# Designing a nanobody against a DUF1476 domain-containing protein from Lichenibacterium

Target, possibly one domain of the full protein: MTTFDDRERAFENLFAHDQDLAFRAQARRNRDIGLWAAGQLGQSGEAADLYASQVLMASVEKGGTEAVIAKVREDLARHGVAVSDHQIRHRMDEMLASAIDHVKHD

Starting nanobody, numbered sequentially along the chain: EVQLVESGGGLVQAGGSLRLSCAASGSISSFFLMRWYRQAPGKQRELVASIFSNGRTEYVDSVKGRFTISRDNAENTLYLQMNSLKPEDTAVYYCWDFPLDIDKGPYWGQGTQVTVSS

Folding the sequences together gives this model.
């Protein structure tokens, strides 16, 4: 409960002065949820990287994060893996915390 | 490794036009997001314009209608067409590239000076 709110608040505080770093953290999160989803689709190596790139590309569409969530949900459903938007969003929030740490120290 | 080289800067009278170019060299064939930034003397660097891989563009309000960002994918070159230039546009303009392989970027150019005289 508090972890979700703490992560968002930390993101805002940390990146208040640098939209470039915020964008990079979000891009990494979007690539990372794509890699997770590729694993659920039974993909590895280059195939998983290509899928993650497609998920990252979805983020430039209108709706940004929601477009990413929709693509992942639909692709997993097509593969017989049922996950909710909430479950995907929760994983993405955890990945954002890791992504923020990475780009801060990059 | 990608290197970005800006060109096209110079001295121009107010109301004039300049076209900036940013050539990318190296092995990167795909982009995710490219931008122009600028930094005026004594000011912080600021975003000017963005172009996404799907062609969508965004501009800071102060340049809307006057500046146009574009990209030639075949030549890996980013452009900024600057029309109706004002003294307030005087700055060093920087190219910025965030590639689809996000572990490799972002990349910054070295900048090109634009000076707009009255």
């Amino acid at each position: 409960m508090t972890t979700f709110d703490d992560r968002e608040r930390a993101f805002e505080n940390l990146f208040a002065h640098d939209q470039d770093l915020a964008f990079r953290a979000q891009a990494r999160r979007n690539r990372d949820i794509g890699l997770w989803a590729a694993g659920q689709l039974g993909q590895s190596g280059e195939a998983a990287d290509l899928y993650a790139s497609q998920v990252l590309m979805a983020s430039v569409e209108k709706g940004g994060t929601e477009a990413v969530i929709a693509k992942v949900r639909e692709d997993l459903a097509r593969h017989g893996v049922a996950v909710s938007d909430h479950q995907i969003r929760h994983r993405m929030d955890e990945m954002l915390a890791s992504a923020i740490d990475h780009v801060k120290h990059d | 490794e990608v290197q970005l080289v800006e060109s096209g800067g110079g001295l121009v009278q107010a109301g004039g036009s300049l076209r900036l170019s940013c050539a990318a060299s190296g092995s990167i064939s795909s982009f995710f997001l490219m931008r122009w930034y600028r930094q005026a003397p004594g000011k912080q660097r600021e975003l000017v314009a963005s172009i996404f891989s799907n062609g969508r563009t965004e501009y800071v309000d102060s340049v809307k209608g006057r500046f146009t960002i574009s990209r030639d994918n075949a030549e890996n070159t980013l452009y900024l067409q600057m029309n109706s230039l004002k003294p307030e546009d005087t700055a060093v303009y920087y190219c910025w590239d965030f590639p689809l392989d996000i572990d490799k970027g972002p990349y910054w150019g070295q900048g090109t000076q634009v000076t707009v005289s009255s």

All structures and binding outcomes here are computational predictions, and none has been measured.

1. What happens when the binder's Asn54 goes to Lys, Trp96 to Lys and Asp103 to Tyr? Predicted binding is sharply reduced, and the starting design remains the current lead. Originally, Asn54 in CDR2 hydrogen-bonds to the backbone of target Val60, while in CDR3 Trp96 hydrogen-bonds to target Asp20 and Asp103 forms salt bridges with target Arg28 and Arg31. The variant has no reliable pose, and the blame cannot be divided among its mutations.

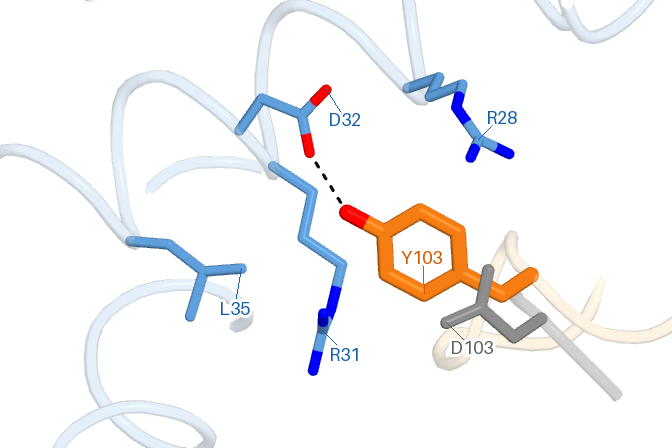
Asp103 to Tyr near target Arg28, Arg31, Asp32 and Leu35, with the old side chain in gray, the new one in orange and target residues in blue. Here and below, any dashes link polar atoms that lie close in one sampled model; the description keeps to bonds found in a majority of the models.

2. How does Leu33 to Gln, in CDR1, affect the binder? It is expected to enhance affinity, and the variant becomes the current lead. Gln33 rests against target Phe23 as leucine did, and binder Trp96 now reaches that ring too. A less branched side chain may leave its neighbours more room.

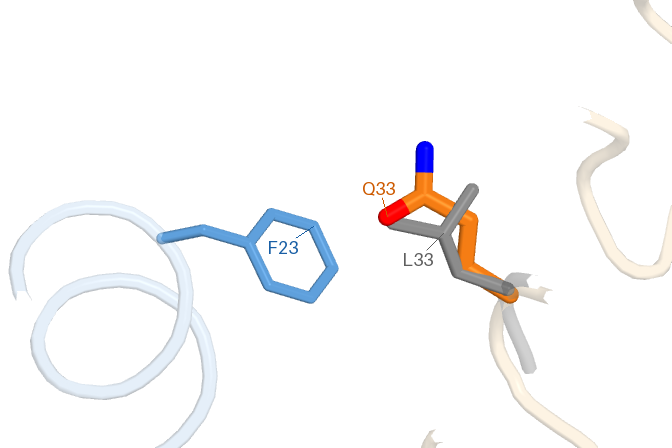
Leu33 to Gln beside target Phe23.

3. What does Phe98 to Leu do in CDR3? Predicted binding is essentially unchanged, so the mutation is not kept. Phenylalanine lies across target Phe23, Arg24 and Ala27, whereas leucine reaches only Phe23. Binder Asp103 loses its salt bridge to target Arg31, but the backbone of binder Leu100 gains a hydrogen bond to it. Such exchanges may balance out.

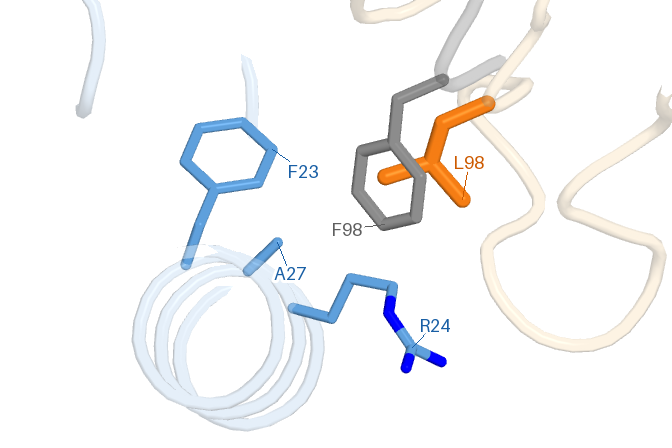
Phe98 to Leu with target Phe23, Arg24 and Ala27.

4. What comes of combining Gln33 to Phe, Arg35 to Lys and Asp103 to Ala? The predicted effect is strongly negative, and the variant is set aside. In the current lead, Gln33 touches target Phe23, Arg35 in CDR1 forms a salt bridge with target Asp20, and Asp103 pairs with target Arg28 and Arg31. No dependable pose emerges for the variant. Alanine cannot form salt bridges, but either CDR1 mutation could also contribute.

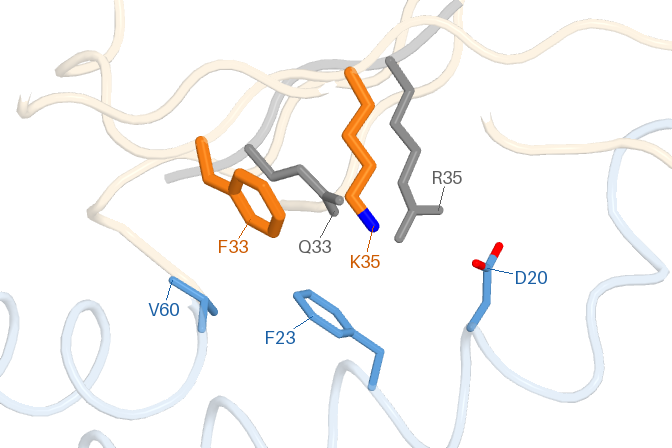
Gln33 to Phe and Arg35 to Lys near target Asp20, Phe23 and Val60.

5. How does the binder respond to Pro106 to Trp in CDR3? This is predicted to be very damaging and is not kept. Both residues sit against target Arg24, but with tryptophan present, binder Phe98 loses its own contact with that arginine. The bulky ring may crowd the site, or the loop may need proline's rigidity.

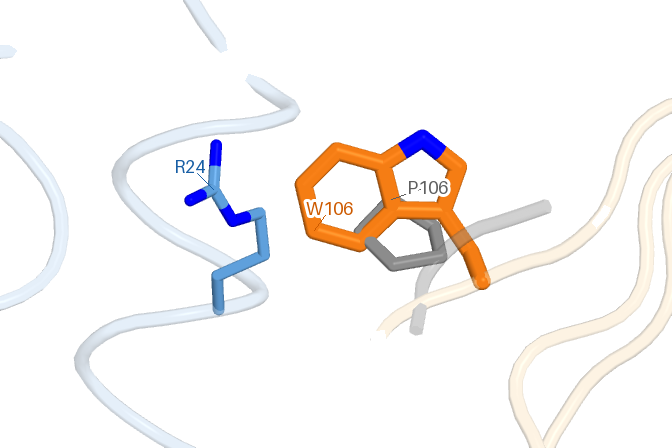
Pro106 to Trp beside target Arg24.

6. What is the effect of Phe98 to Asp? It is expected to reduce affinity severely, so Phe98 stays. The contacts with target Phe23, Arg24 and Ala27 give way to an uncertain pose. Although an arginine is nearby, this site probably needs a nonpolar group, and burying a carboxylate is costly.

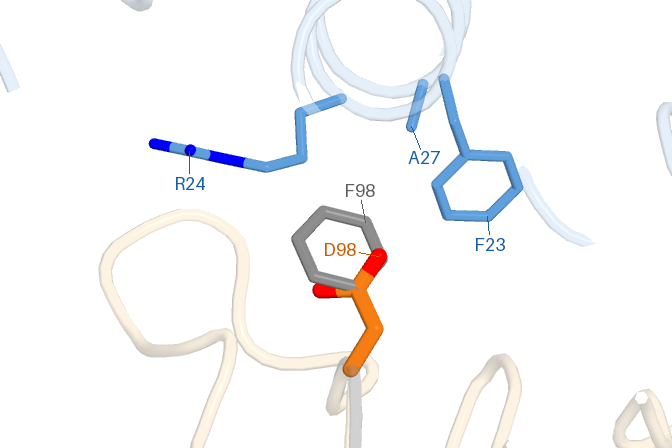
Phe98 to Asp, laid onto the earlier design's pose, with target Phe23, Arg24 and Ala27.

7. How do Phe52 to Pro, Arg56 to Lys and Leu100 to Pro work together? They are predicted to impair binding and are dropped. In CDR2, Phe52 leans on target Val60 and Arg56 hydrogen-bonds to its backbone, while Leu100 in CDR3 covers target Leu56 and Met57. Afterwards, Pro52 only grazes Met57, and neither Lys56 nor Pro100 holds a lasting contact. The pose shifts, pulling binder Phe32 off target Phe23 and Val60, perhaps because the prolines reshape the loops.

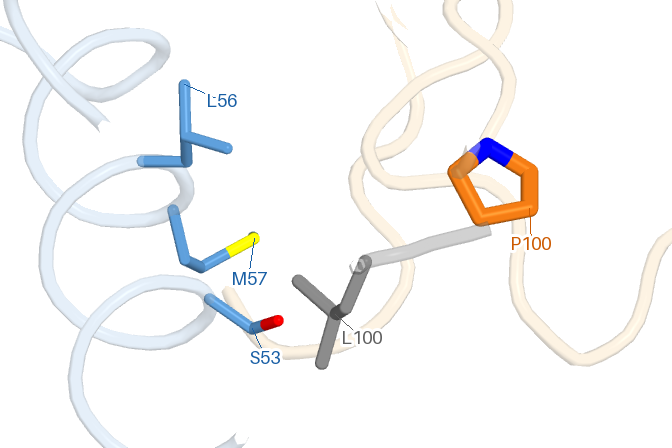
Leu100 to Pro near target Ser53, Leu56 and Met57.

8. What follows from changing the binder's Ser53 to Asn in CDR2? The mutation is predicted to be tolerated, without a gain, and is not adopted. Serine sits against target Met57, which asparagine merely brushes. A polar amide probably has little to offer the methionine side chain.

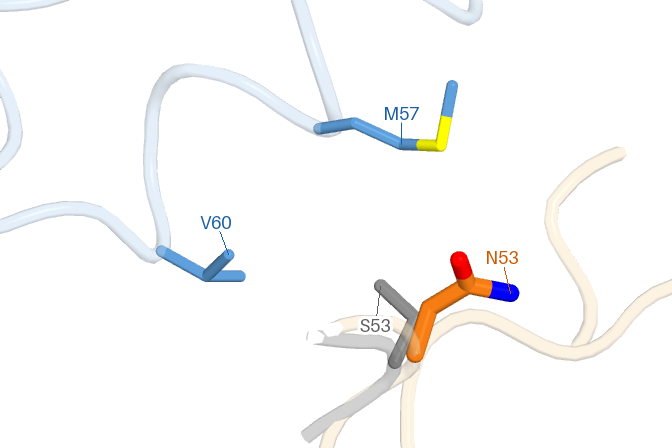
Binder Ser53 to Asn with target Met57 and Val60.

9. What about Phe32 to Tyr, Ser53 to Asp and Arg56 to Gly in the binder? Predicted binding is reduced, and the current lead stands. Phe32 in CDR1 nestles against target Phe23, Leu56 and Val60. Tyrosine keeps these, adds Ala27 and Met57, and hydrogen-bonds to target Ser59. However, Asp53 hardly reaches Met57, and Gly56 gives up the hydrogen bond to the Val60 backbone. The CDR2 losses may outweigh the new contacts, though tyrosine itself could be unfavourable.

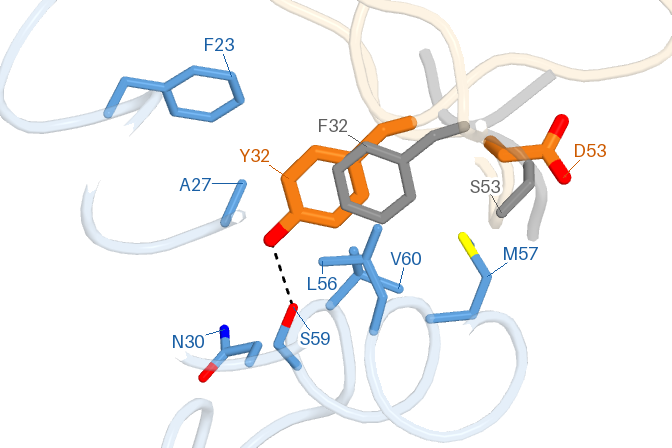
Phe32 to Tyr and binder Ser53 to Asp near target Phe23, Leu56, Met57, Ser59 and Val60.

10. What does Phe32 to Trp do on its own? It is predicted to impair binding greatly and is discarded. Tryptophan retains target Leu56 and Val60, reaches Ala27 and hydrogen-bonds to Ser59, but it loses Phe23. The larger ring may fit poorly here, and a new hydrogen bond does not appear to compensate.

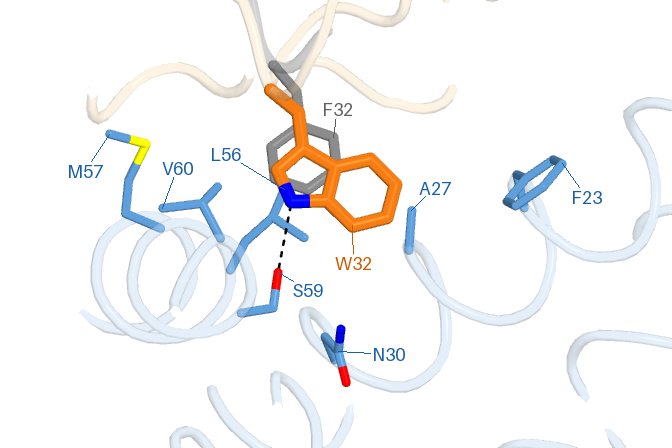
Phe32 to Trp among target Phe23, Ala27, Leu56, Ser59 and Val60.

11. How does Leu100 to Asn fare? The predicted effect is heavily negative, so Leu100 stays. Leucine fits against target Leu56 and Met57, while asparagine only skims them. The side chains are similar in size, which suggests that this patch needs leucine's hydrophobic character.

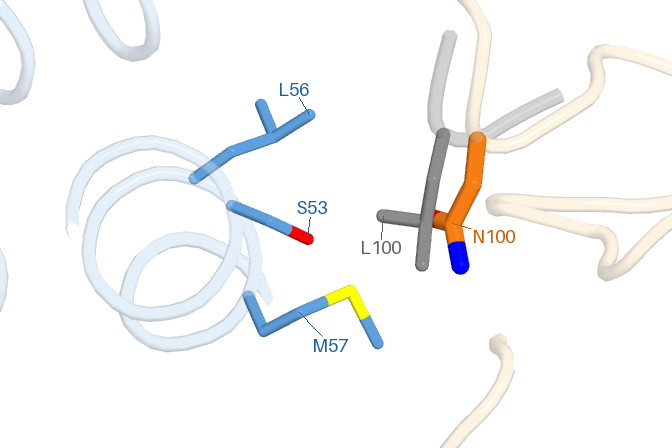
Leu100 to Asn with target Ser53, Leu56 and Met57.

12. What changes with Ile102 to His in CDR3? Predicted binding falls steeply, and the variant is not kept. Isoleucine lies along target Arg28 and Arg31. Histidine leaves Arg28 to touch Arg31 and Leu35, and binder Asp103 loses its salt bridge to Arg31. That bridge also disappears in variant 3 without a predicted penalty, so a poor fit of the polar ring is the likelier cause.

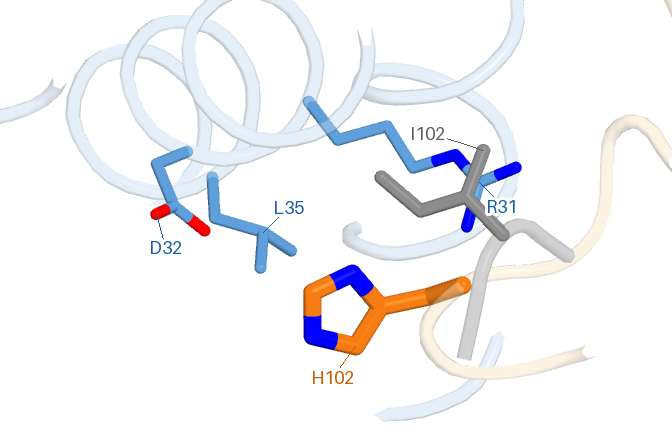
Ile102 to His near target Arg31, Asp32 and Leu35, with the old binder laid onto the new pose.

13. What results from Phe32 to Ile, Arg35 to Pro and Asp103 to Thr? The combination is expected to reduce affinity drastically and is set aside. It removes the aromatic ring beside target Phe23, Leu56 and Val60, along with the charges that pair with target Asp20, Arg28 and Arg31. The variant cannot be placed with confidence, and no single mutation can be held responsible.

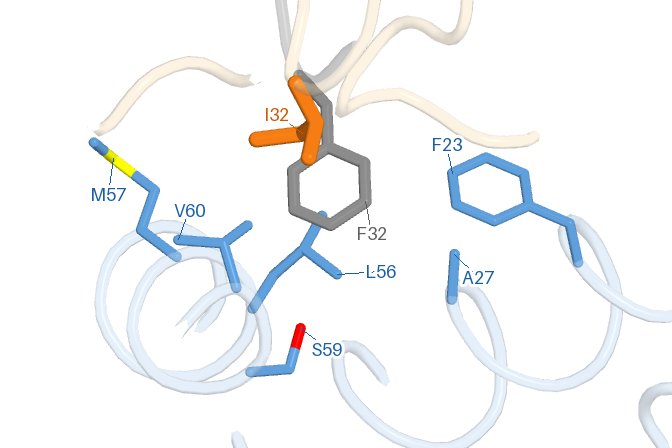
Phe32 to Ile, laid onto the earlier design's pose, near target Phe23, Leu56 and Val60.

14. How does Ile102 to Val compare with the current lead? Predicted binding is about the same, and Ile102 is retained. Valine keeps target Arg28 and Arg31 and adds Ala27, although binder Asp103 again lets go of Arg31. A branched aliphatic side chain seems to suit the hydrocarbon stems of these arginines.

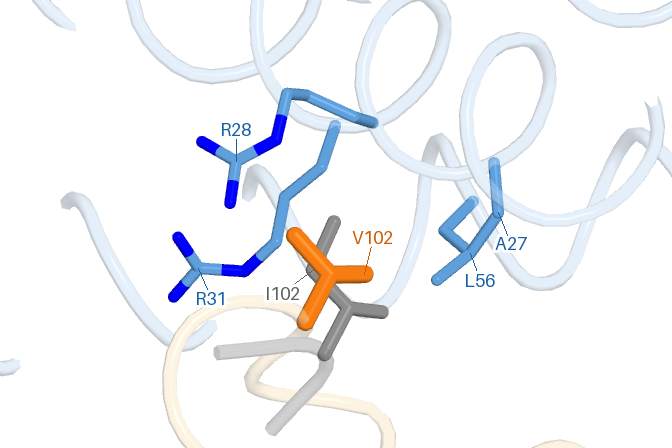
Ile102 to Val with target Ala27, Arg28, Arg31 and Leu56.

15. What happens with Arg35 to Tyr, Phe98 to Lys and Asp103 to Thr? Together they are predicted to be highly damaging, and none is kept. No trustworthy pose is found. The residues that form salt bridges with target Asp20, Arg28 and Arg31 are gone, and a positive charge replaces the ring lying on target Phe23, Arg24 and Ala27. Any of these changes could contribute.

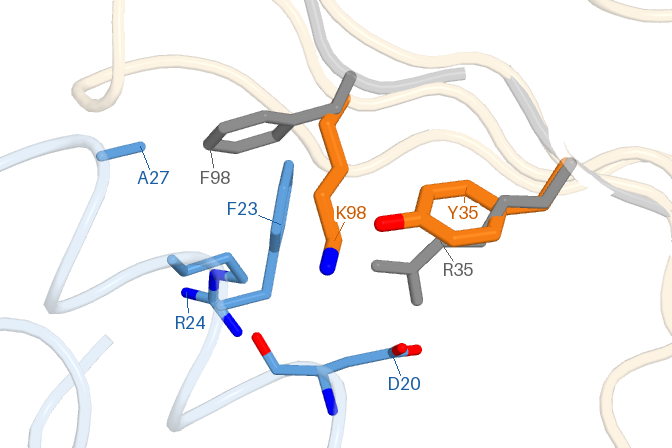
Phe98 to Lys and Arg35 to Tyr, laid onto the earlier design's pose, near target Asp20, Phe23, Arg24 and Ala27.

16. What does the binder's Ser53 to Ile do? It is predicted to improve binding, and this variant, which also carries Gln33, becomes the current lead. Isoleucine contacts target Met57 just as serine did. The partner is the same, but a larger nonpolar surface probably matches methionine better than serine or asparagine can.

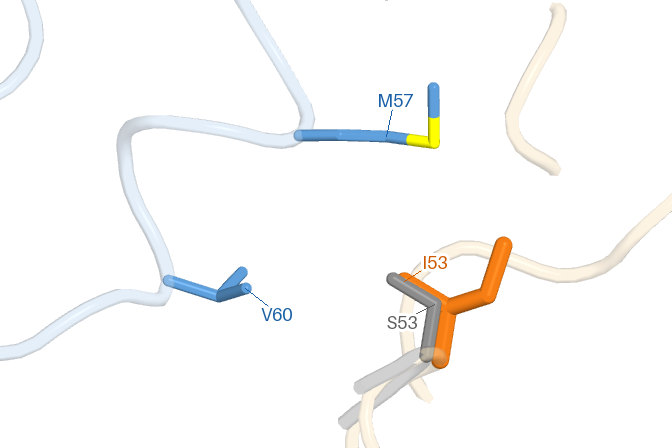
Binder Ser53 to Ile with target Met57 and Val60.

17. What is the joint effect of Phe32 to Leu, Ile53 to Lys and Ile102 to Val? The predicted effect is negative, so the current lead holds. Leu32 still touches target Phe23, Leu56 and Val60, Lys53 still touches Met57, and Val102 adds Ala27 and Leu56 to Arg28 and Arg31. These contacts do not explain the decline. Because Val102 alone is neutral in variant 14, the lost ring or the new charge is more suspect.

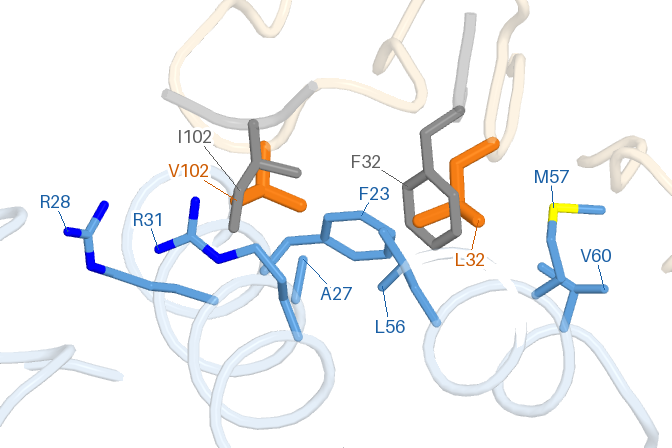
Phe32 to Leu and Ile102 to Val near target Phe23, Arg28, Arg31, Leu56 and Val60.

18. How do Ser30 to Thr, Gln33 to Ala and Phe98 to Leu act together? They are predicted to be highly advantageous, and all three join Ile53 in the current lead. Position 30, in CDR1, has no persistent target contact before or after. Ala33 still touches target Phe23, and Leu98 keeps Phe23 and Arg24 while releasing Ala27. Binder Arg35 now reaches Phe23, and framework Tyr37 contacts target Asp20 and hydrogen-bonds to its backbone. Smaller side chains may let the binder settle closer, but no one mutation can be credited, and Leu98 alone is neutral in variant 3.

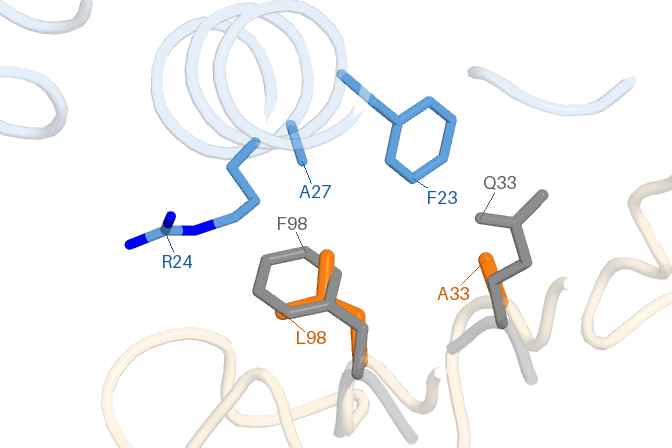
Phe98 to Leu and Gln33 to Ala with target Phe23, Arg24 and Ala27.

19. What does Leu98 to Asn do? It is expected to reduce affinity, so Leu98 stays. Leucine rests on target Phe23 and Arg24, whereas asparagine makes only glancing contact with them and Ala27. Binder Asn54 also loses its hydrogen bond to the backbone of target Val60. As with aspartate, a polar group seems ill suited to this site.

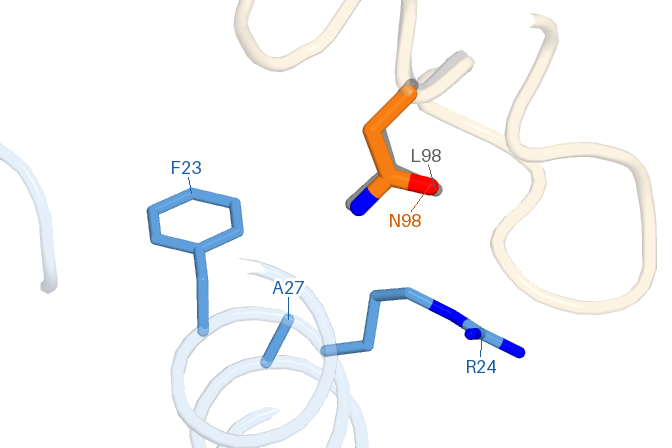
Leu98 to Asn with target Phe23, Arg24 and Ala27.

The best design overall is variant 18, with a confidently modelled interface and predicted binding far better than at the start. Relative to the starting nanobody, it carries Ser30 to Thr, Leu33 to Ala, Ser53 to Ile and Phe98 to Leu.

Final sequence: EVQLVESGGGLVQAGGSLRLSCAASGSISTFFAMRWYRQAPGKQRELVASIFINGRTEYVDSVKGRFTISRDNAENTLYLQMNSLKPEDTAVYYCWDLPLDIDKGPYWGQGTQVTVSS

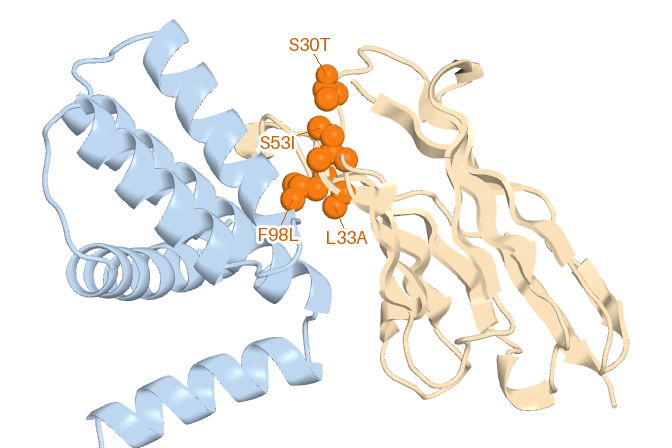
The final complex, with the target in pale blue, the binder in pale orange and side chains that differ from the start as orange spheres.

The predictions favour a binder that covers the helical surface formed by target Phe23, Leu56, Met57 and Val60 with well-fitted nonpolar side chains. Around Phe23, that means phenylalanine at binder position 32 and leucine or phenylalanine at 98, supported by Phe52 and Trp96. The best design has a small alanine at 33. Against target Met57, the predictions favour isoleucine at binder position 53 and leucine at 100. Along the target's arginines, they favour isoleucine or valine at 102 and proline at 106.

Polar contacts border this patch. Binder Asn54 and Arg56 hydrogen-bond to the backbone of target Val60, Tyr37 to that of Asp20, and Asp103 pairs with target Arg28 and Arg31. Every variant replacing binder Arg35, Asn54, Arg56 or Asp103 has reduced predicted binding, so keeping them is prudent, although none is tested alone. The clearest things to avoid, according to the predictions, are aspartate or asparagine at 98, asparagine at 100, histidine at 102, and tryptophan at 32 or 106.